The starting design is a nanobody of 125 residues, directed at a SAM-dependent methyltransferase from Lactobacillales that is related to tRNA (uracil-5-)-methyltransferase. The target sequence may represent a single domain.

Target: MDISGDEDLIDAYCGVGTIGFAFAKKVKSVRGMDIIPEAIEDAKANAKRMGLSNTHYEAGKAEEIIPKWYQEGYRADALVVDPPRTGLDEKLLKTILDYKPAKMVYVSCNVSTLARDLVELSKAYKVEYIQSVDMFPHTARTEAVVKLSKK

Starting nanobody: DVQLVESGGGLVQPGGSLRLSCAASGRTSSIGFTGWFRQAPGKAREFVVAIIRGGLTIDAVSLEGRFTISRDNAKNTVYLQINSLRPEDTAVYYCASTFRNGIRLGEIQDAMDYWGQGTLVTVSS

This is the structural model for those sequences.
């Protein structure tokens, strides 16, 4: 894996923070955001319970928070997304293409919407690695993990 | 073991279309990736397109969407549809597969465990 320990990571629409926590001890910092304030309060409580000191969470829309963080000097080396079955939110996708974090990890529960989103992402990113995941044959959970890098 | 047999190659005119088939036999339920590669005369073999077990397809960026991979699970057959054929598409086309579930695309050719014998596509005016 290409984690050097010096990365600033954004966990976009992070929910209660589960994905970001998996990286937190391996990276310099994690910032998560989600539009649901209750999810963000849970993420903060979970981070405290886990003893994590390098996490930051805000409630809000990605298209507002990501530019704010960039203006404050927090530029993501990596962006992680875990979209619902409908795929990437259109405004988040535009924000990604505007701000172009150096690396992306796309955790997908629906390879059809992943394929559609990859067409758009390929305008600025190349696919570096694909992992097919068949972990829950009776429930549609994670189906693929794709790692991308900026062209 | 997996055996792969390509078919469908031939002589076509520029602007035409062709569909190649890759019939798989053996332990096909364990295949994680199937891909098409091609080798033009005097050139190294290069990646064209792949399909993963879950149905996601990945193509080489330079091919501008002219190459479409599809799969018929009932027939254990993978297809390559080639549209708007150009003389530079002349090559031997190979089908390849691997049991791996994760691949770095820069190393995809080296990751393939099984190869077909190839089918020749010639595009000439």
């Amino acid at each position: 894996m290409d984690i050097s320990g010096d990365e600033d990571l954004i966990d976009a629409y992070c929910g209660v923070g589960t994905i970001g926590f998996a990286f937190a001890k391996k990276v310099k910092s994690v910032r998560g955001m989600d539009i649901i304030p209750e999810a963000i309060e849970d993420a903060k409580a979970n981070a405290k319970r886990m003893g994590l000191s390098n996490t930051h969470y805000e409630a809000g829309k990605a298209e507002e928070i990501i530019p704010k963080w960039y203006q404050e000097g927090y530029r993501a080396d990596a962006l992680v997304v875990d979209p619902p079955r409908t795929g990437l939110d259109e405004k988040l996708l535009k924000t990604i293409l505007d701000y172009k974090p150096a690396k992306m990890v796309y955790v997908s529960c629906n390879v059809s919407t992943l394929a559609r989103d990859l067409v758009e992402l390929s305008k600025a990113y190349k696919v570096e690695y694909i992992q097919s995941v068949d972990m829950f044959p009776h429930t549609a959970r994670t189906e693929a993990v794709v790692k991308l890098s900026k062209k | 073991d997996v055996q792969l047999v390509e078919s469908g190659g031939g002589l076509v005119q520029p602007g035409g279309s062709l569909r190649l088939s890759c019939a798989a036999s053996g332990r096909t339920s364990s295949i994680g990736f199937t891909g098409w590669f091609r080798q033009a005369p005097g050139k190294a073999r290069e990646f064209v397109v792949a399909i993963i077990r879950g149905g996601l397809t990945i193509d080489a960026v330079s091919l501008e969407g002219r190459f479409t991979i599809s799969r018929d699970n009932a027939k254990n057959t993978v297809y390559l549809q080639i549209n708007s054929l150009r003389p530079e598409d002349t090559a031997v086309y190979y089908c390849a597969s691997t049991f791996r579930n994760g691949i770095r695309l820069g190393e995809i050719q080296d990751a393939m465990d099984y190869w077909g014998q190839g089918t020749l596509v010639t595009v000439s005016s």

Residues are numbered sequentially along each chain, not by an antibody scheme. Every structure and outcome described here is computed rather than measured.

The nanobody's CDR3 lies along a target strand. Binder residues Leu105, Ile103 and Asn101 form backbone-to-backbone hydrogen bonds with the target's Glu128, Ile130 and Ser132, respectively, and Asn101 also bonds to Gln131. Arg104 rests against the target's Tyr129, and Leu105 against Val127 and Ile130. That same isoleucine is met by Phe33 of CDR1 and by Ile52, Leu56 and Ile58 of CDR2. Leu56 also reaches a helical patch of the target made of Val111, Leu114, Ala115 and Leu118.

Each mutant is built from and compared with the current lead, initially this design. All changes are in the binder.

## Mutant 1: N101Y and I103M

Both changes fall in CDR3, where Asn101 bonds to the target's Gln131 and Ser132, and Ile103 to Ile130. Predicted affinity falls sharply, and no reliable pose emerges. A bulky tyrosine or a flexible methionine may disturb the backbone pairing, but their effects cannot be separated.

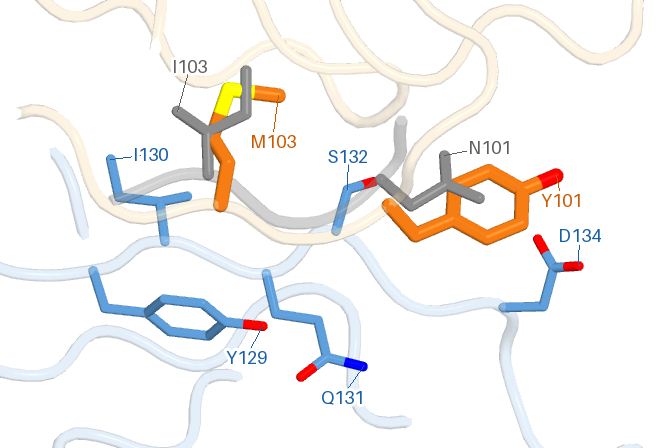
N101Y and I103M beside target residues Tyr129 to Ser132 and Asp134, with old side chains gray, new ones orange and target residues blue. The close-ups each come from a single predicted structure, whose polar contacts are dashed; some don't hold up in repeat predictions, and the text doesn't count them.

## Mutant 2: R53K

Arg53, in CDR2, only grazes the target's Ser132. With lysine there, computed binding is essentially unchanged. Lys53 makes the same glancing contact, although binder Leu56 loses touch with Val111. Exchanging one long, positive side chain for another probably matters little at the rim. The starting design stays.

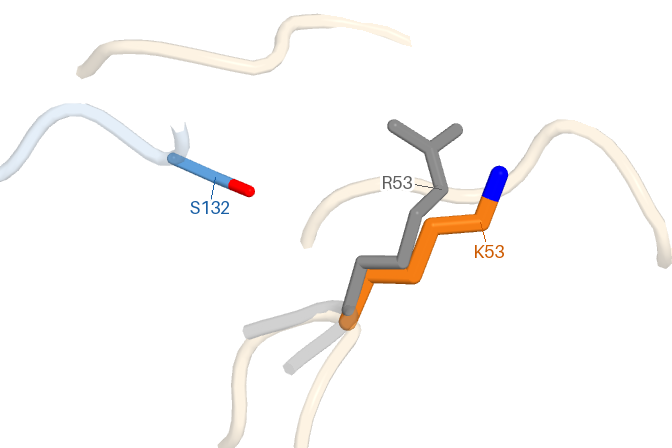
R53K near the target's Ser132.

## Mutant 3: L105N

Leu105 sits against the target's Val127 and Ile130 while its backbone bonds to Glu128. The asparagine mutant is expected to be a much weaker binder, and it cannot be placed with confidence. Asparagine is close to leucine in size, so the likely problem is a polar amide on a hydrophobic surface.

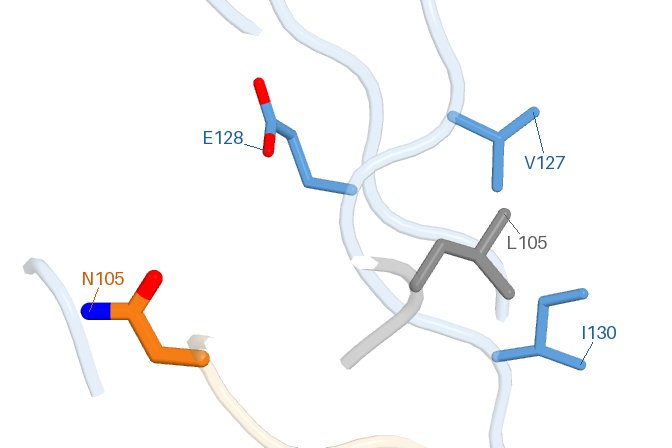
L105N overlaid on the earlier design's pose, with the target's Val127, Glu128 and Ile130.

## Mutant 4: R53N and N101D

These changes replace Arg53, which brushes the target's Ser132, and Asn101, which bonds to Gln131 and Ser132. The modelled interaction gets weaker, and the pose is uncertain. Together they make the binder more negative, which may be unwelcome near the target's Asp134, but neither is isolated as the cause.

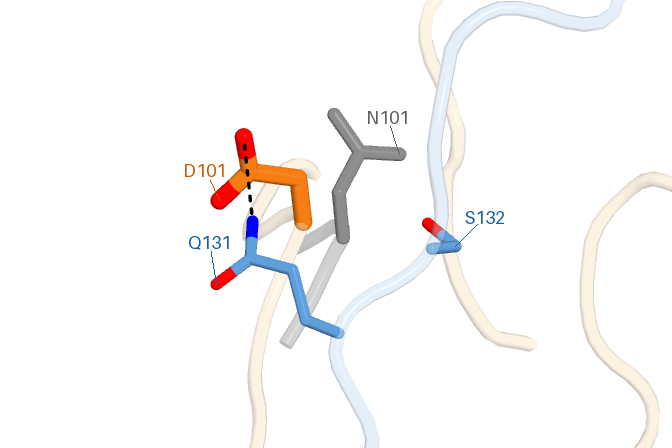
N101D beside the target's Gln131 and Ser132.

## Mutant 5: I103F and L105F

Phenylalanines replace Ile103, which pairs with the target's Ile130, and Leu105, which pairs with Glu128 and contacts Val127 and Ile130. The result is a large predicted loss, with no dependable pose. Both positions remain hydrophobic, so shape is the likelier difficulty: one or both rings may crowd the paired backbones.

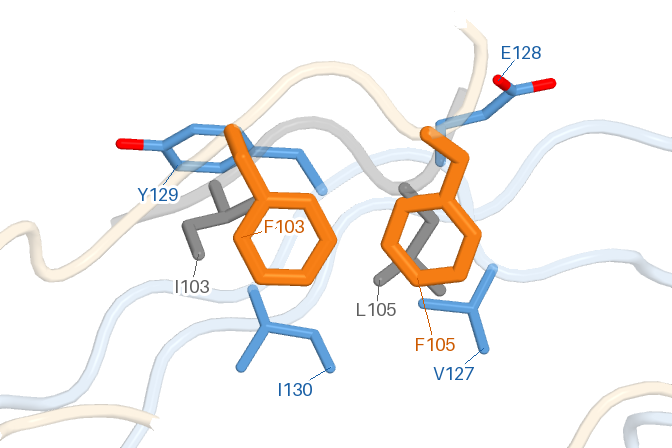
I103F and L105F overlaid on the earlier design's pose, with target residues Val127 to Ile130.

## Mutant 6: I103L

Ile103, whose backbone bonds to the target's Ile130, becomes its isomer leucine. Computed binding goes down, and the binder's placement is doubtful. Isoleucine branches at the beta carbon and favors an extended backbone, so it may hold CDR3 in shape for pairing. Methionine and phenylalanine, tried earlier, also lack that branch.

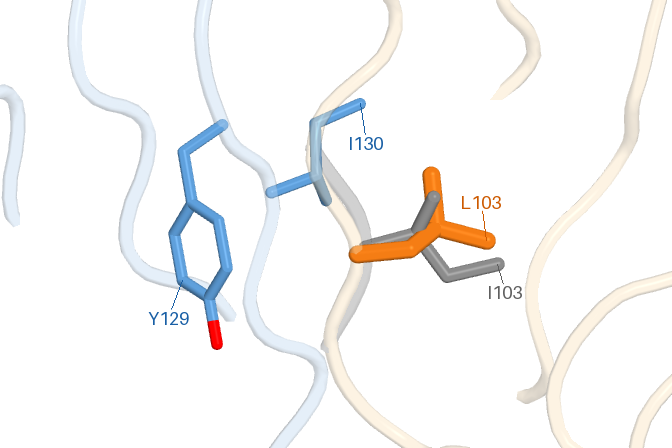
I103L next to the target's Tyr129 and Ile130.

## Mutant 7: I52T and N101S

Ile52 of CDR2 leans on the target's Ile130, and Asn101 bonds to Gln131 and Ser132. With threonine and serine in their places, predicted affinity holds steady.

Ser101 keeps the earlier bonds and adds another to Gln131, while Thr52 contacts Ser132 instead of Ile130. Binder Arg53 gains a salt bridge to Asp134, and Leu105 loses contact with Ile130. New polar contacts may offset the lost packing. Neither change is kept.

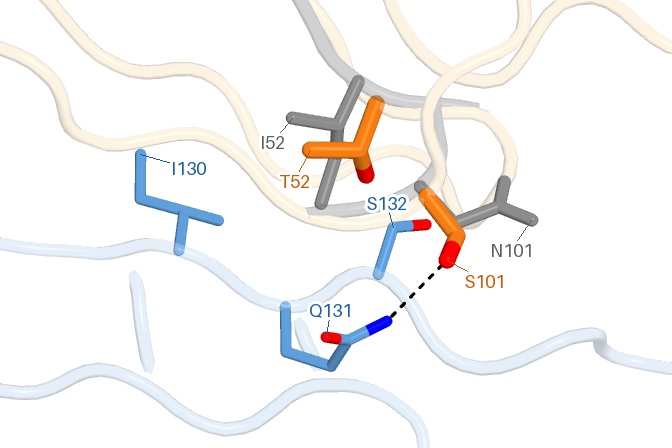
I52T and N101S with the target's Ile130, Gln131 and Ser132.

## Mutant 8: G102W and L105Y

Gly102 lies lightly against the target's Tyr129, Ile130 and Gln131, and Leu105 covers Val127 and Ile130. The modelled interaction gets far weaker, leaving no trustworthy pose. Tryptophan may not fit where glycine passes so close to the strand, and tyrosine may be too large at 105. Either could suffice.

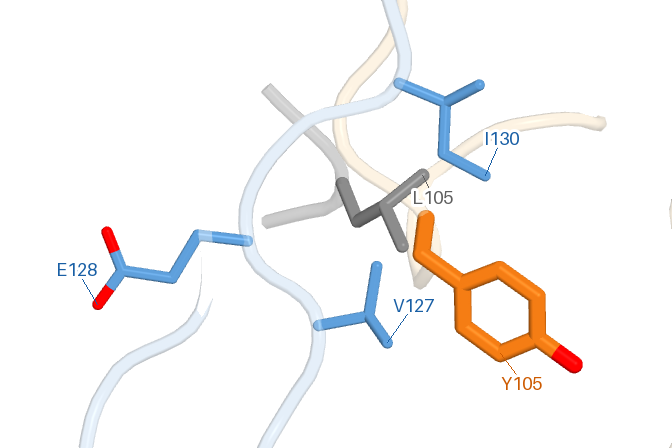
L105Y with the target's Val127, Glu128 and Ile130.

## Mutant 9: I58F and R104Y

Ile58 of CDR2 touches the target's Ile130, and Arg104 of CDR3 lies on Tyr129. Predicted affinity rises, and this mutant becomes the current lead.

Phe58 and Tyr104 keep the same partners, while binder Ile52 comes away from Ile130. Phenylalanine may cover Ile130 more fully, and tyrosine offers a ring to pack against Tyr129. The credit belongs to the pair, since neither change is tested alone.

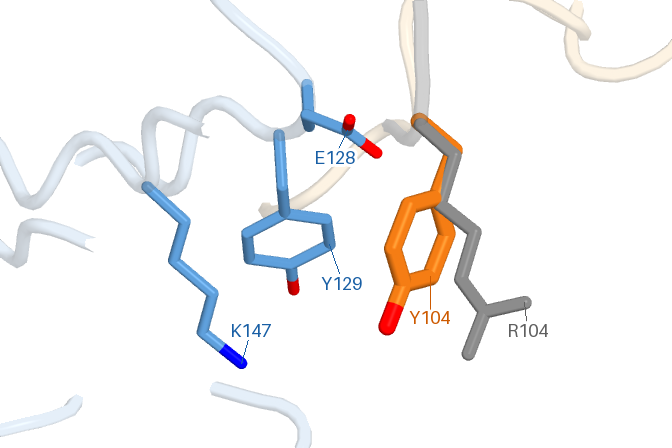
R104Y among the target's Glu128, Tyr129 and Lys147.

## Mutant 10: F58P and L105I

Phe58 and Leu105 both contact the target's Ile130, and Leu105 also meets Val127 and Glu128. Computed binding goes down steeply, with no convincing pose. Proline is the more drastic change, removing the ring and constraining the backbone, though this mutant alone cannot assign the loss.

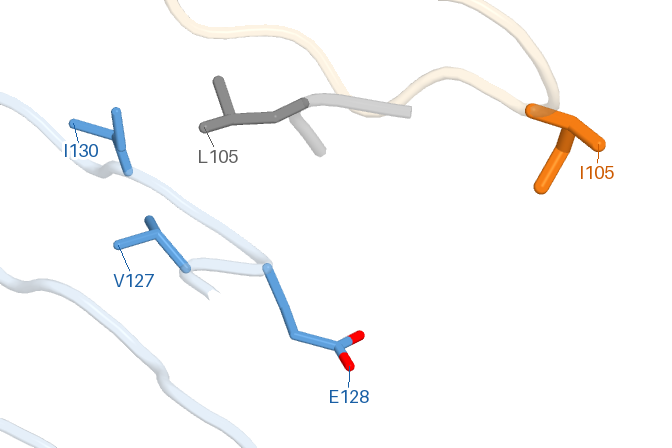
L105I overlaid on the earlier design's pose, with the target's Val127, Glu128 and Ile130.

## Mutant 11: G54A

Gly54, in CDR2, makes only faint contact with the target's Val111. Alanine brings a predicted gain and is carried into the current lead. Its methyl group packs against Glu143, and binder Leu56 contacts Ile130 in this model. The methyl probably fills a small gap and may also stiffen the loop.

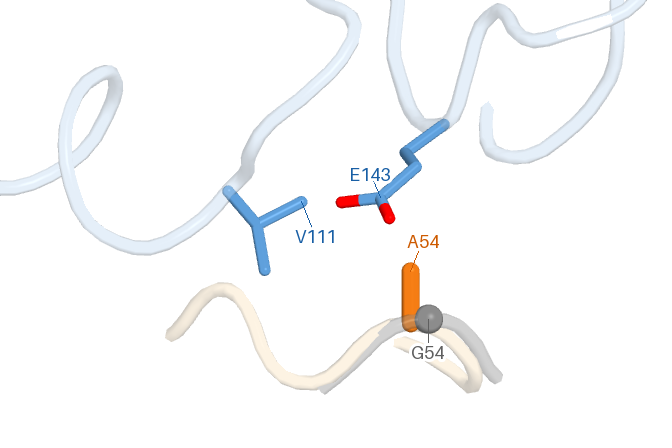
G54A with the target's Val111 and Glu143.

## Mutant 12: F99R and N101S

Phe99 of CDR3 has no persistent contact with the target, whereas Asn101 bonds to Gln131 and Ser132. This mutant is expected to be a stronger binder, and it takes over as the current lead.

Ser101 again adds a hydrogen bond to Gln131. Arg99 finds no lasting partner, and binder Leu56 leaves Ile130. The extra bond may help, but N101S brought no net gain alongside I52T, so an indirect contribution from Arg99 remains possible.

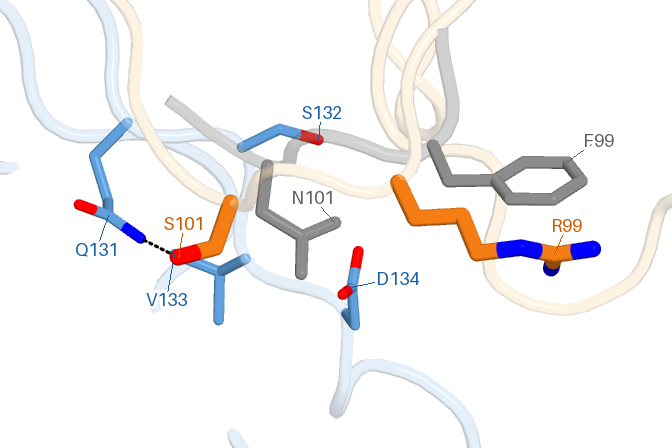
F99R and N101S near target residues Gln131 to Asp134.

## Mutant 13: L105I and G106S

Leu105 contacts the target's Val127, Glu128 and Ile130, while neighboring Gly106 has no regular partner. Computed binding stays about level, and the current lead stands. Ile105 preserves leucine's contacts, Ser106 adds none, and binder Leu56 regains Ile130. Isoleucine seems to supply a comparable hydrophobic surface.

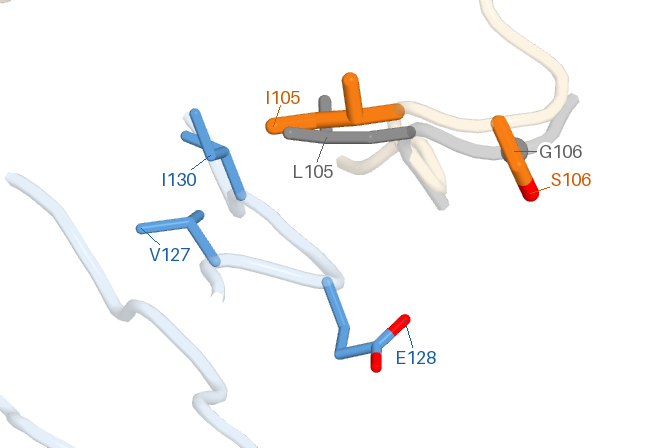
L105I and G106S with the target's Val127, Glu128 and Ile130.

## Mutant 14: L105I

Here the only change is to Leu105, which lies on the target's Val127 and Ile130 and bonds to Glu128. Predicted affinity is much the same, so leucine stays. Ile105 retains those contacts and also packs against Glu128, and binder Leu56 again reaches Ile130. This tolerance points to proline as the problem in mutant 10, although that was built on an earlier lead.

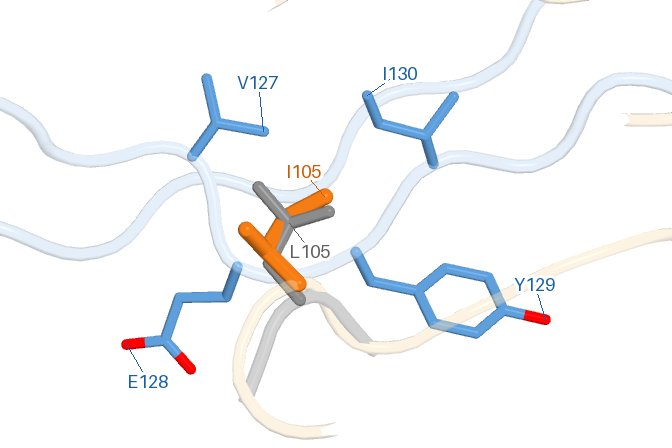
L105I along target residues Val127 to Ile130.

## Mutant 15: T34S and L105I

Thr34 of CDR1, which has no stable target contact, changes together with Leu105, the partner of the target's Val127, Glu128 and Ile130. The modelled interaction is neither clearly stronger nor weaker. Ile105 sits as in mutant 14, and Ser34 stays off the target, so the missing methyl appears unimportant. The current lead is retained.

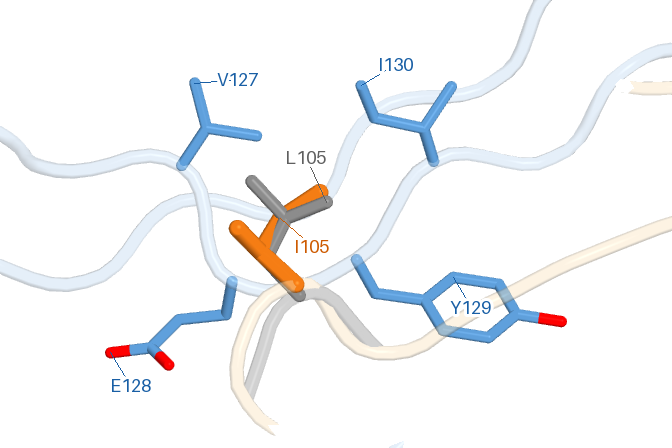
L105I beside the target's Val127, Glu128, Tyr129 and Ile130.

## Mutant 16: G55E and F58V

In CDR2, Gly55 skims the target's Val111 and Phe58 rests on Ile130. Predicted affinity falls a long way. Glu55 has no consistent partner, Val58 still touches Ile130, and binder Leu56 loses Val111. Valine may cover less surface, while glutamate may distort the loop or be repelled by the target's Glu143.

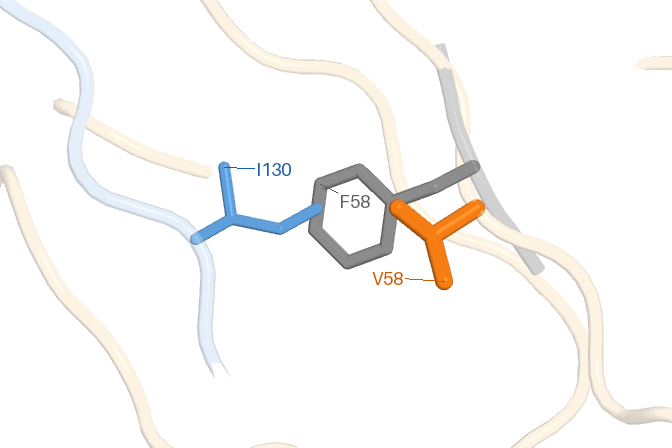
F58V against the target's Ile130.

## Mutant 17: G55K

Gly55, which just reaches the target's Val111, now becomes lysine. There is a large predicted loss. Lys55 makes no sustained contact, and binder Leu56 slips off Leu114, although Arg53 gains a salt bridge to Asp134.

Mutants with either charge at 55 fare badly, and both lose part of Leu56's packing. The loop may therefore need glycine's small size or backbone freedom to seat Leu56.

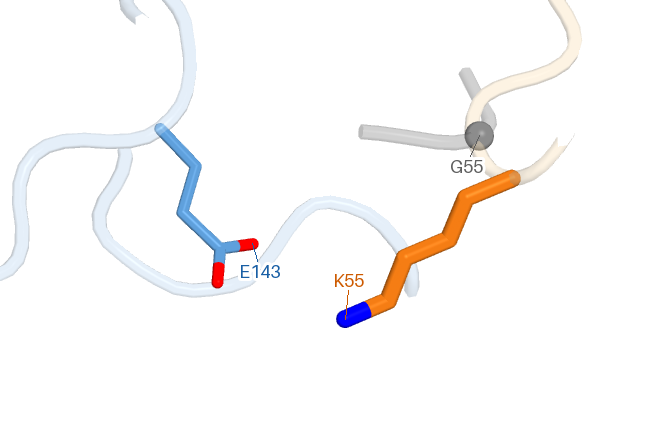
G55K near the target's Glu143.

## Mutant 18: A54Y and L56G

Ala54 packs against the target's Glu143, and Leu56 against Val111, Leu114, Ala115 and Leu118. Computed binding goes down dramatically, and no credible pose is found. Glycine removes the side chain that covers the helical patch, while tyrosine may overfill the space that suits alanine. Their separate costs are unknown.

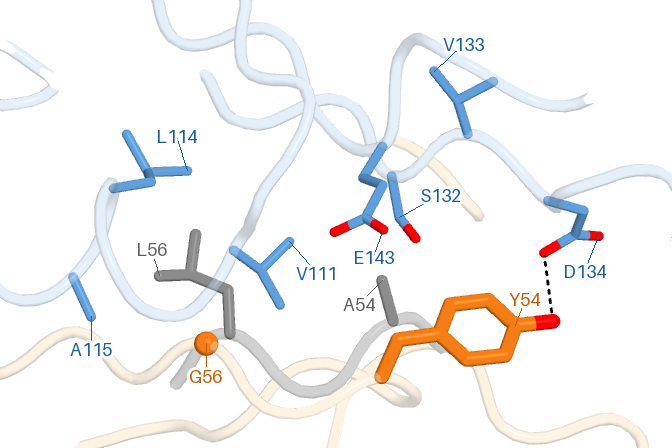
A54Y and L56G with the target's Val111, Leu114, Ala115, Ser132 to Asp134, and Glu143.

## The final design and its target

The best design overall is mutant 12, which carries G54A, I58F, F99R, N101S and R104Y. It is expected to be a much stronger binder than the starting design, and its interface is predicted with moderate confidence.

Final nanobody: DVQLVESGGGLVQPGGSLRLSCAASGRTSSIGFTGWFRQAPGKAREFVVAIIRAGLTFDAVSLEGRFTISRDNAKNTVYLQINSLRPEDTAVYYCASTRRSGIYLGEIQDAMDYWGQGTLVTVSS

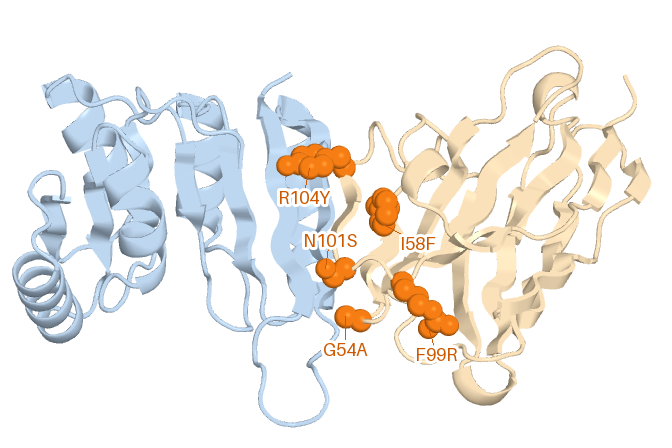
The whole final complex, with the target pale blue, the binder pale orange and the side chains that differ from the start as orange spheres.

The predictions favor a binder whose CDR3 pairs with the target strand from Glu128 to Ser132. They favor isoleucine at binder position 103 and a mid-sized aliphatic residue, leucine or isoleucine, at 105 to cover Val127 and Ile130. The best design also has a small hydrogen-bonding serine at 101, facing Gln131, and tyrosine at 104, against Tyr129. Both arrived with a second change, so their individual worth is less certain.

Beside the strand, the predictions favor hydrophobic cover: binder Phe33 and Phe58 on the target's Ile130, and Leu56 on the helical patch. Small residues suit the approach to Leu56, with alanine at 54 against Glu143 and glycine at 55.

The changes to avoid on this evidence are asparagine at 105, leucine at 103 and a long, charged side chain at 55. Combined changes also caution against large rings at 54, 101 to 103 or 105, against aspartate at 101, and against stripping hydrophobic bulk from 56 or 58.